# Varying a nanobody against a Vibrio 6-phospho-beta-glucosidase

Our target is a Vibrio protein annotated as a 6-phospho-beta-glucosidase, possibly just one domain of it. The site combines a helical face, neighbouring loops and a little strand, with acidic side chains scattered among hydrophobic ones.

Here is the target: MKMEHVYQLVDGIVFKGKLQKQVTLHPIDSVSYDLVEQLVEEQLQHIQNQADVVLVNDSHLQGLKGYMLLNESAASSISKIGDENVDLMFFDLCQLKISAQDWNVILTANLAIAEYYANQAAMLA

And here is the starting binder, a nanobody: QLQLVESGGGLVQAGGSMRLSCAASRNIDNFLMGWHRQAPGKQRELVAKIYKSLSAYADSVKGRFTISRDNTKNTVYLQMNSLKVEDTAVYYCAAEDRETGDTYWGQGTQVTVSS

Folding the sequences together gives this model.
Amino acid sequence: MKMEHVYQLVDGIVFKGKLQKQVTLHPIDSVSYDLVEQLVEEQLQHIQNQADVVLVNDSHLQGLKGYMLLNESAASSISKIGDENVDLMFFDLCQLKISAQDWNVILTANLAIAEYYANQAAMLA
Amino acid sequence: QLQLVESGGGLVQAGGSMRLSCAASRNIDNFLMGWHRQAPGKQRELVAKIYKSLSAYADSVKGRFTISRDNTKNTVYLQMNSLKVEDTAVYYCAAEDRETGDTYWGQGTQVTVSS
């Protein structure tokens, strides 16, 4: 049985005509993570193909990749907004106009969930 | 506002192949499409996702299953090769509208793999 990780939002997200102040997260599954990696790589390739990006070094690109992966993986970890089931990418959350404070709640929750399941796996092994 | 109809399921011998289809009632270009399955006594699990030209698969089906789409027919496919008894399940097509977050499901199609 998967453990549901429920978090309260400060400002809330207007979703399906209601202000929702609760989100449910679960660890990102491997299918969703593979898709996120492909999406991030596609976006990075688009950036690198711009003619005026001559001085971008490998360290900068790796930092940007890490930032993009963090956001997309956190978005993909959301399984419910309020009581509504969802399967989101980060682009979809930007269209929902989520506040910076609430996004920080979600990012922090995703990191805590990842740590929780890593510790559980270590204890059971 | 979006109807999904699965077809192509049935009985197949282990090692065989089968292709599932998911016909959508309208254009699916801006939808995140996926196949899920539910085996008897188990929870529904994600098998594959496709968004535009990007696709990803569960570890248990990698190299054996291929998700694809034909936008001119508003249809998503799941090609299943080297089928195993553990692939036996009801397979569901799912779609999520990337603009609204609305999620749609088909009724499911039974796949039974016999030894």

Numbering runs sequentially along each chain and follows no antibody scheme. At the outset, the binder's CDR2 lies mainly against the target's helical stretch from V31 to E42, while CDR3 reaches target K16, D87 and D92. The structures are computed rather than measured, as is every verdict on binding. We compare each design with the best so far, which we call the baseline.

1. We begin with A56L in CDR2 and G101F in CDR3, and predicted binding is far weaker. Binder A56 sits against target V31, D34 and L35, while G101 has no consistent partner. The variant cannot be placed reliably. Leucine may crowd the helix, but this design cannot separate the two changes.

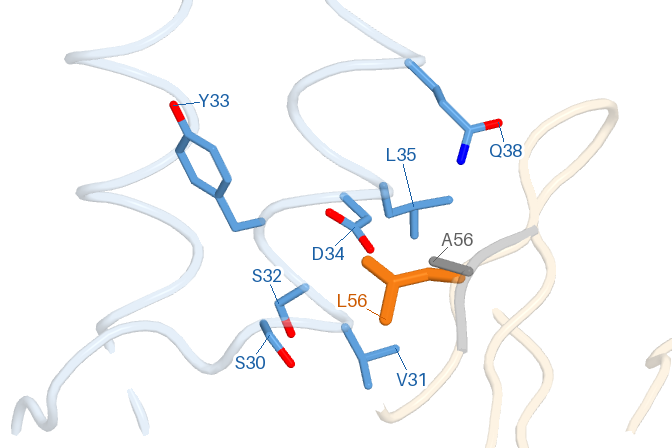
A56L is laid onto the earlier design's pose near target V31, D34 and L35, with the old side chain gray, the new one orange and target residues blue. The close-ups each come from a single predicted structure, whose polar contacts are dashed; the discussion ignores those that don't recur across predictions.

2. With K49T in CDR2, the design is much less likely to bind, by the model. The lysine lies along target V31 and L35, hydrogen-bonds to S32 and forms a salt bridge with D87. No dependable pose emerges with threonine, which is probably too short to span these partners and has no charge to offer.

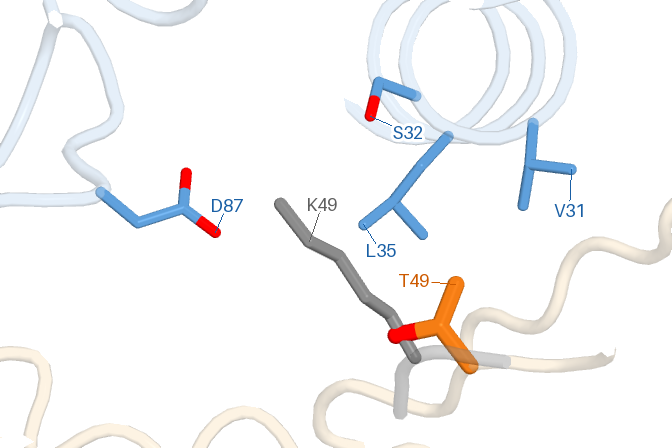
K49T is shown with target V31, S32, L35 and D87.

3. Next comes S53L, also in CDR2, and it ranks far lower. The serine only grazes target E42, yet with leucine the model cannot settle on a binding arrangement. So faint a contact does not explain so large a loss.

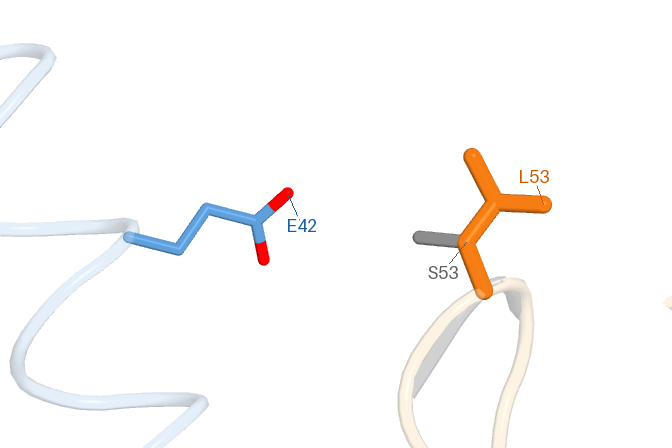
S53L appears beside target E42.

4. In CDR3, E96N is expected to enhance affinity. The glutamate rests on target D87, close to the negative charges of both D87 and D92. Asparagine keeps the packing and presumably relieves the repulsion. Nearby, binder R98 leaves target M89 and gains a hydrogen bond to the backbone of F90. This design becomes the baseline.

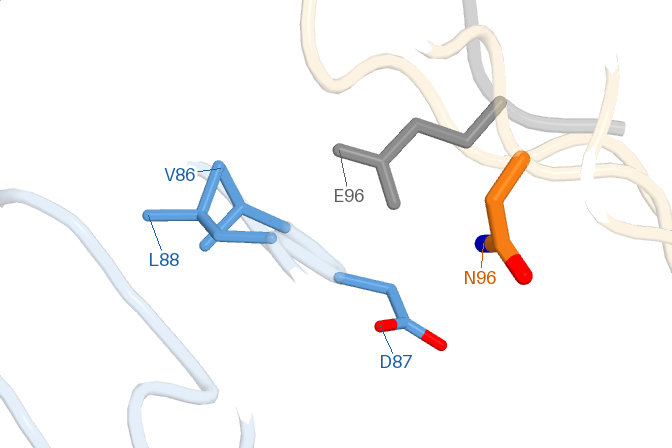
E96N is shown with target V86, D87 and L88.

5. Pairing Y57F in CDR2 with D102Y in CDR3 leaves predicted binding about the same. Either ring at position 57 just brushes target V31. At 102, a salt bridge with target K16 gives way to packing against F15 and K16, possibly an even trade. We keep neither change.

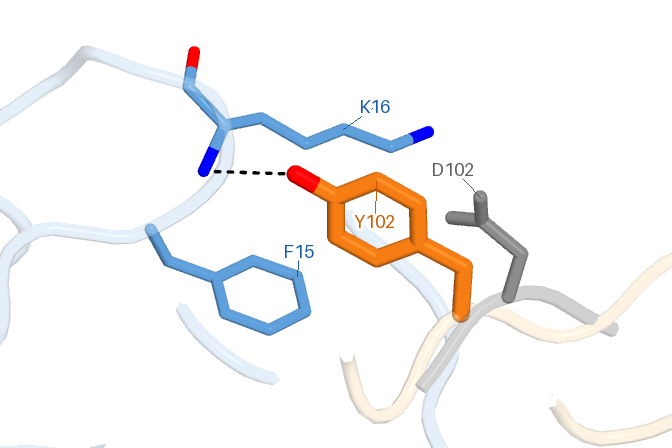
D102Y appears with target F15 and K16.

6. T103Y, in CDR3, ranks about level with the baseline. Threonine scarcely reaches target D87, whereas the larger tyrosine lies against N85 and V86 in the same loop. The added contact brings no clear benefit here, so the baseline stands.

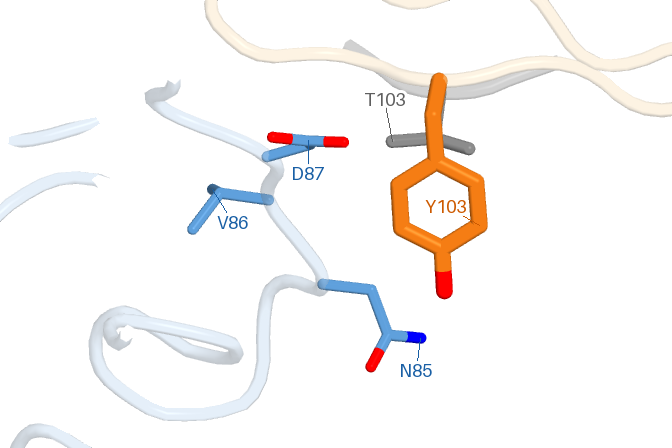
T103Y is shown alongside target N85, V86 and D87.

7. Back in CDR2, S55N is expected to preserve affinity. Both residues make a backbone hydrogen bond with target Q38. A bond through the main chain can survive a change of side chain, which may explain the tolerance. Serine stays.

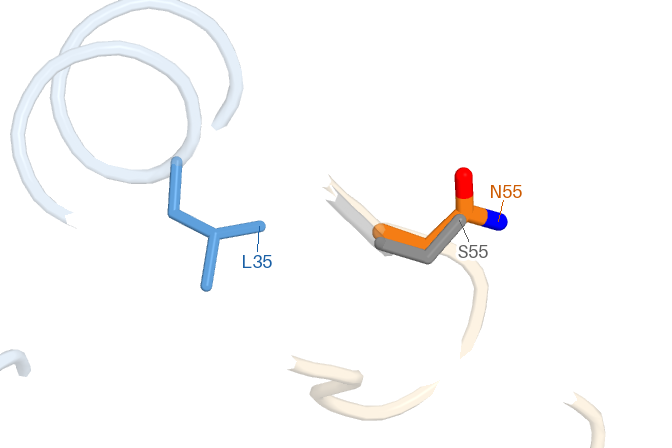
S55N is drawn with target L35.

8. With R98L in CDR3, predicted binding is essentially unchanged. In this baseline, arginine hydrogen-bonds to the backbone of target F90 and leans on F90 and F91. Leucine retains only the F90 packing, while binder K49 picks up contact with target M89. Arginine's charge seems to add little in this pose, though the change is not carried forward.

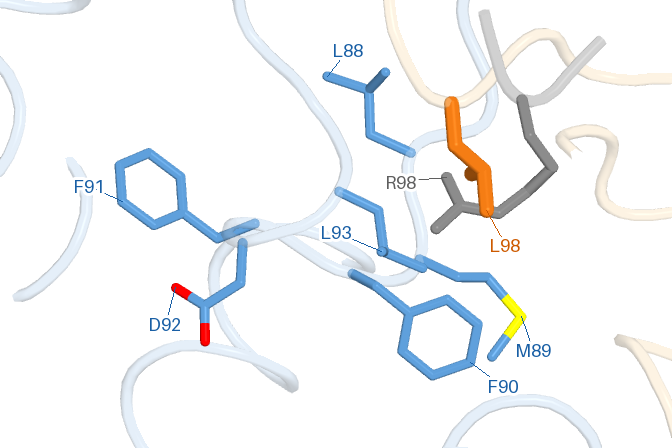
R98L appears by the target stretch from L88 to L93.

9. Now we take A56F in CDR2, which is expected to reduce affinity sharply. Alanine's methyl group fits against target V31, D34 and L35, and phenylalanine yields no trustworthy pose. Together with the earlier design containing A56L, this suggests there is room for only a small side chain.

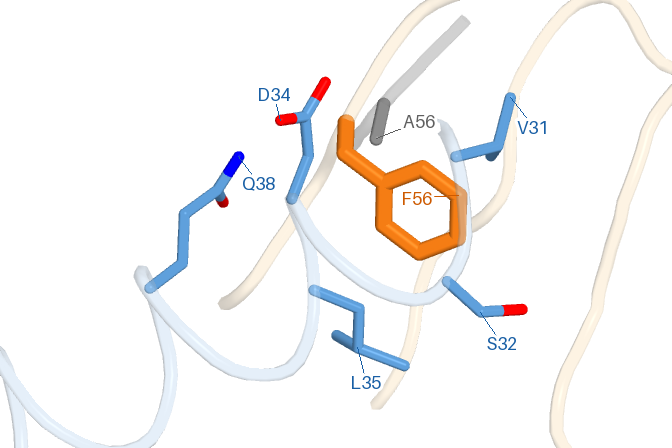
A56F is shown with target V31, S32, D34, L35 and Q38.

10. On its own, the CDR2 change Y57F ranks alongside the baseline. The ring hardly meets target V31 with or without its hydroxyl, so that group appears to matter little to the interface. We retain tyrosine.

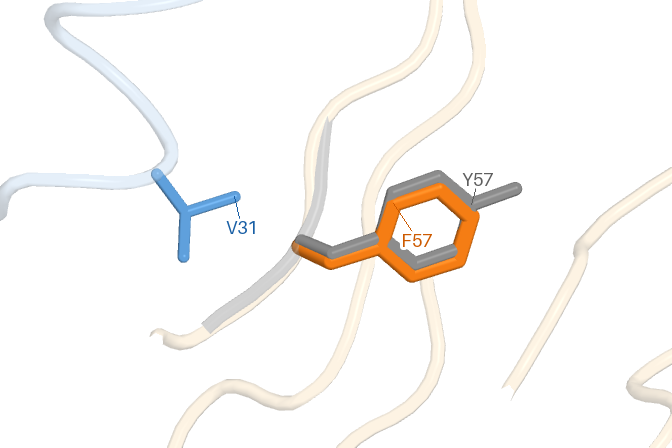
Y57F appears next to target V31.

11. K49M and L54H, together in CDR2, make binding far less likely, by the model. In the baseline, binder K49 links target V31, S32 and L35 to D87, and binder L54 rests on target Q38 and L39. The variant has no convincing placement. Methionine cannot form the salt bridge, and histidine is more polar than leucine, so either or both could be responsible.

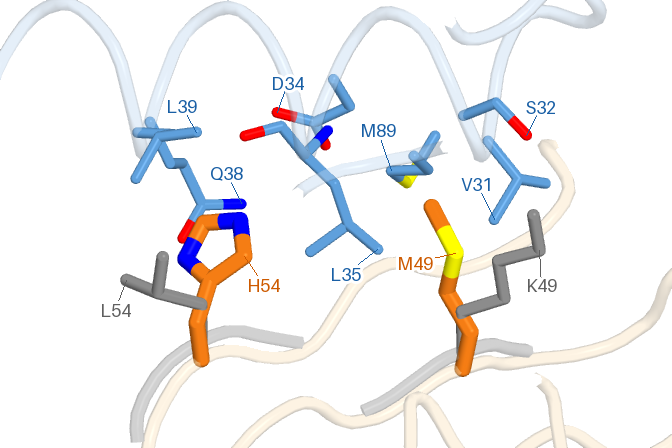
K49M and L54H are laid onto the earlier design's pose near target V31, S32, L35, Q38 and L39.

12. N96H, in CDR3, is about as likely to bind as the baseline, by the model. Histidine keeps asparagine's packing against target D87 and adds a hydrogen bond to it. Both side chains are polar and largely uncharged, which may matter more than the extra bond. Asparagine remains.

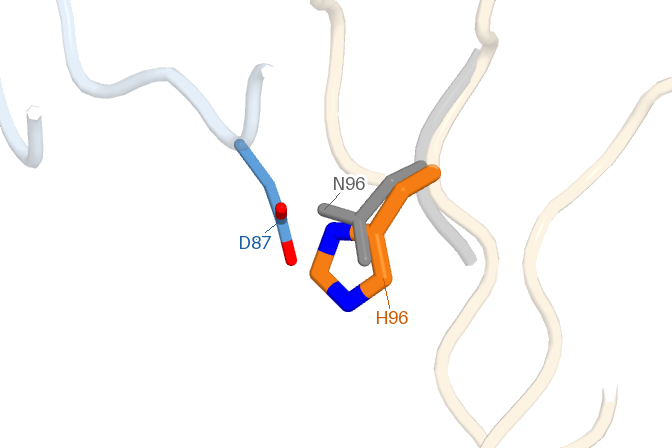
N96H is shown with target D87.

13. At the same position, N96K ranks much lower. Lysine still packs against target D87 and even forms a salt bridge with it, but binder K49 loses its own bridge to that residue. The two lysines appear to compete, so an attractive new pairing may come at the cost of a more valuable one.

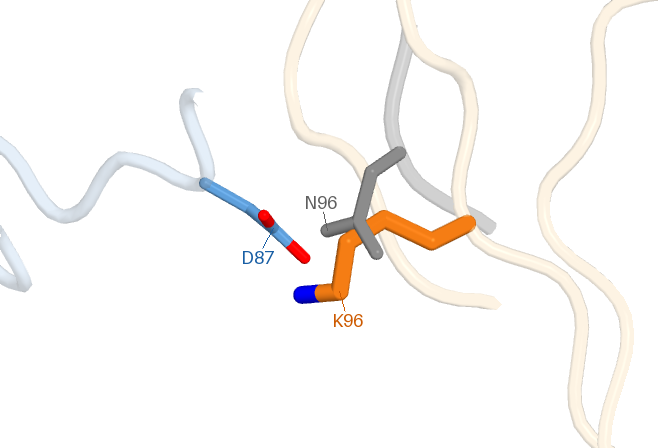
N96K is drawn beside target D87.

14. For D102E in CDR3, predicted binding holds steady. The longer glutamate preserves the salt bridge with target K16 and adds some packing against it. That flexible lysine can apparently accommodate either acid, and the baseline stays as it is.

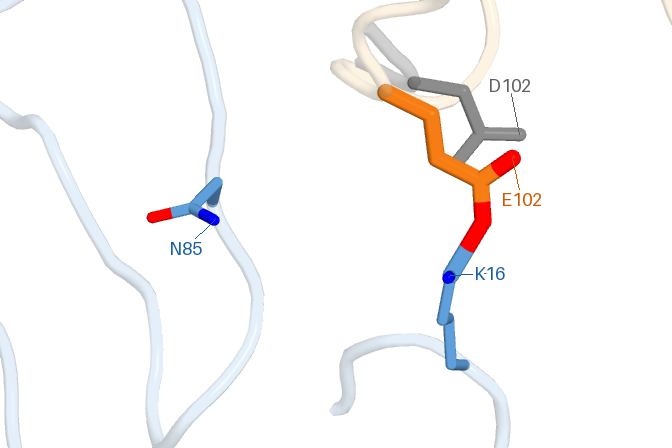
D102E appears with target K16 and N85.

15. Turning to Y51N in CDR2, we find predicted binding much weaker. Both residues contact target F90, but binder K49 loses its packing against target V31. The large ring may help hold that lysine in place, although the contacts only partly account for the drop.

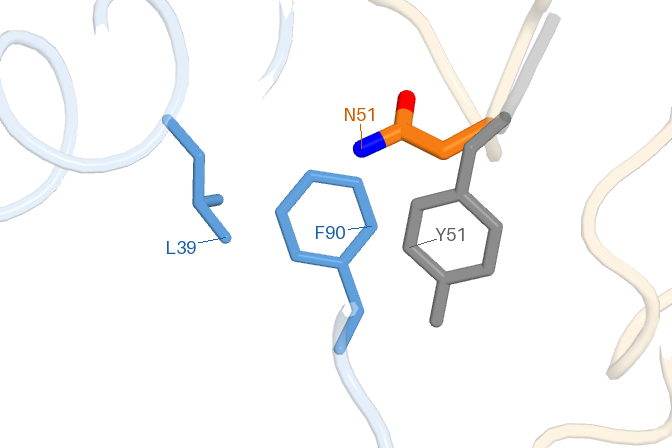
Y51N is shown with target L39 and F90.

16. K49R, in CDR2, is expected to leave affinity about where it is. Arginine reproduces the packing against target V31 and L35, the hydrogen bond to S32 and the salt bridge with D87. Set beside the threonine and methionine designs, this suggests a need for both length and positive charge. We continue with lysine.

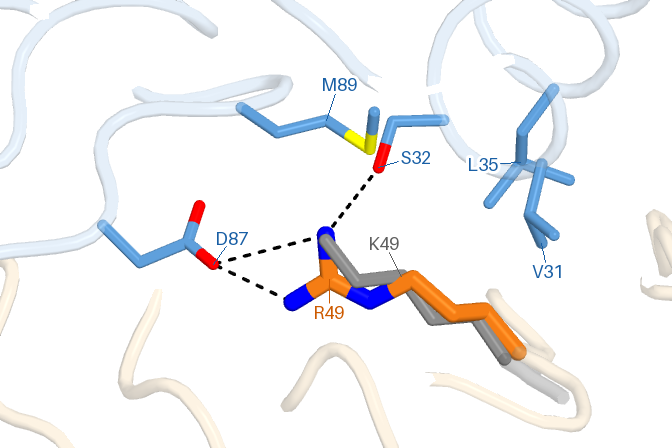
K49R appears among target V31, S32, L35, D87 and M89.

17. With R98K in CDR3, predicted binding is stronger. Where arginine engages target F90 and F91, lysine hydrogen-bonds to the backbone of D87 and forms a salt bridge with D92. Binder L32 also gains contact with target D87, and binder Y51 shifts from target F90 to M89. The shorter side chain seems to place its charge more usefully. R98K joins E96N in the baseline.

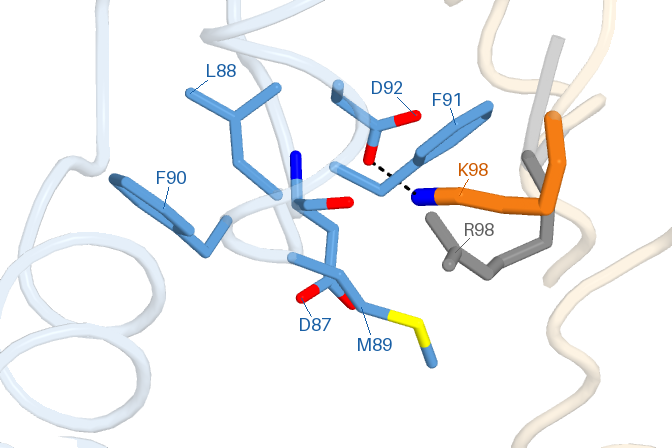
R98K is shown along the target stretch from D87 to D92.

18. Combining G101L and T103Y in CDR3 gives a design that ranks higher. Glycine only skims target F15, whereas leucine nestles against F15, L88, D92 and L96, a mostly hydrophobic patch. At 103, a glancing contact with target N85 becomes packing across N85, V86 and D87. Binder T100 also gains a backbone hydrogen bond to target K16. T103Y alone makes little difference on an earlier baseline, which hints at a role for the leucine, but no design isolates G101L. We carry both forward.

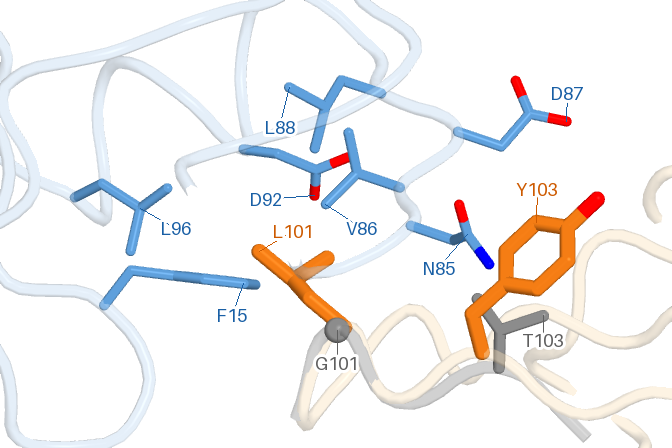
G101L and T103Y appear with target F15, N85, V86, D87, L88, D92 and L96.

19. K98D, in CDR3, is expected to reduce affinity. Lysine's hydrogen bond to the target D87 backbone, its packing against M89 and its salt bridge with D92 all disappear. Aspartate makes only marginal contact with target D92 and Q95, and is probably repelled by the nearby acids. Lysine stays.

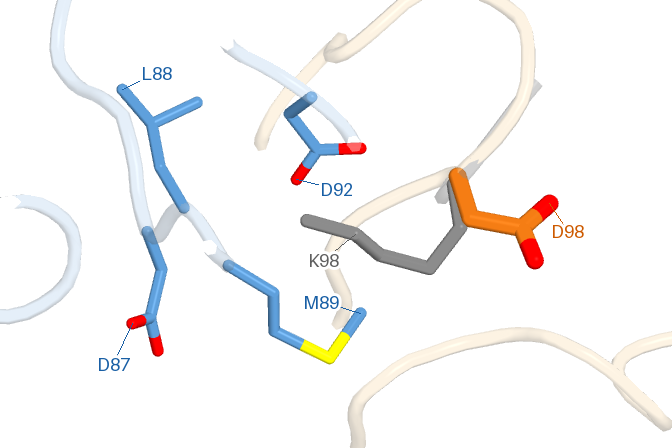
K98D is shown with target D87, L88, M89 and D92.

The best overall is design 18, which carries E96N, R98K, G101L and T103Y. It ranks far higher than the start, and its interface is modelled with confidence.

Here is its sequence: QLQLVESGGGLVQAGGSMRLSCAASRNIDNFLMGWHRQAPGKQRELVAKIYKSLSAYADSVKGRFTISRDNTKNTVYLQMNSLKVEDTAVYYCAANDKETLDYYWGQGTQVTVSS

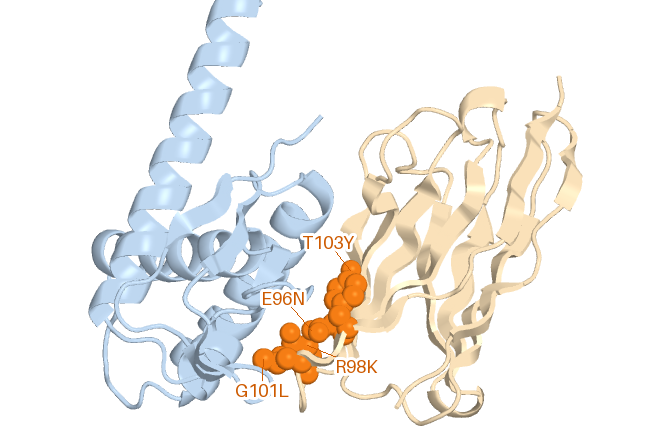
The whole final complex shows the target in pale blue and the binder in pale orange, with orange spheres for side chains that differ from the start.

So what does this target want from a binder? Along its helical face, the predictions favor a long, positive side chain at binder position 49, lysine or arginine, reaching across target V31 and L35 to D87. They favor a small alanine at 56 and tyrosine over asparagine at 51. Binder L54 adds packing against target Q38 and L39, although its contribution is never tested alone.

In CDR3, they favor a neutral polar residue at 96 beside target D87, and lysine at 98 to pair with target D92. They also favor leucine at 101 together with tyrosine at 103, covering the target's patch around F15 and L88 and its loop from N85 to D87. Binder positions 55, 57 and 102 tolerate the changes tried.

The predictions argue against bulk at binder position 56, leucine at 53, loss of the charge at 49, and acids at 96 or 98. They also disfavor lysine at 96: even on this acidic surface, a positive charge seems to help only where it leaves the bridge between binder K49 and target D87 intact.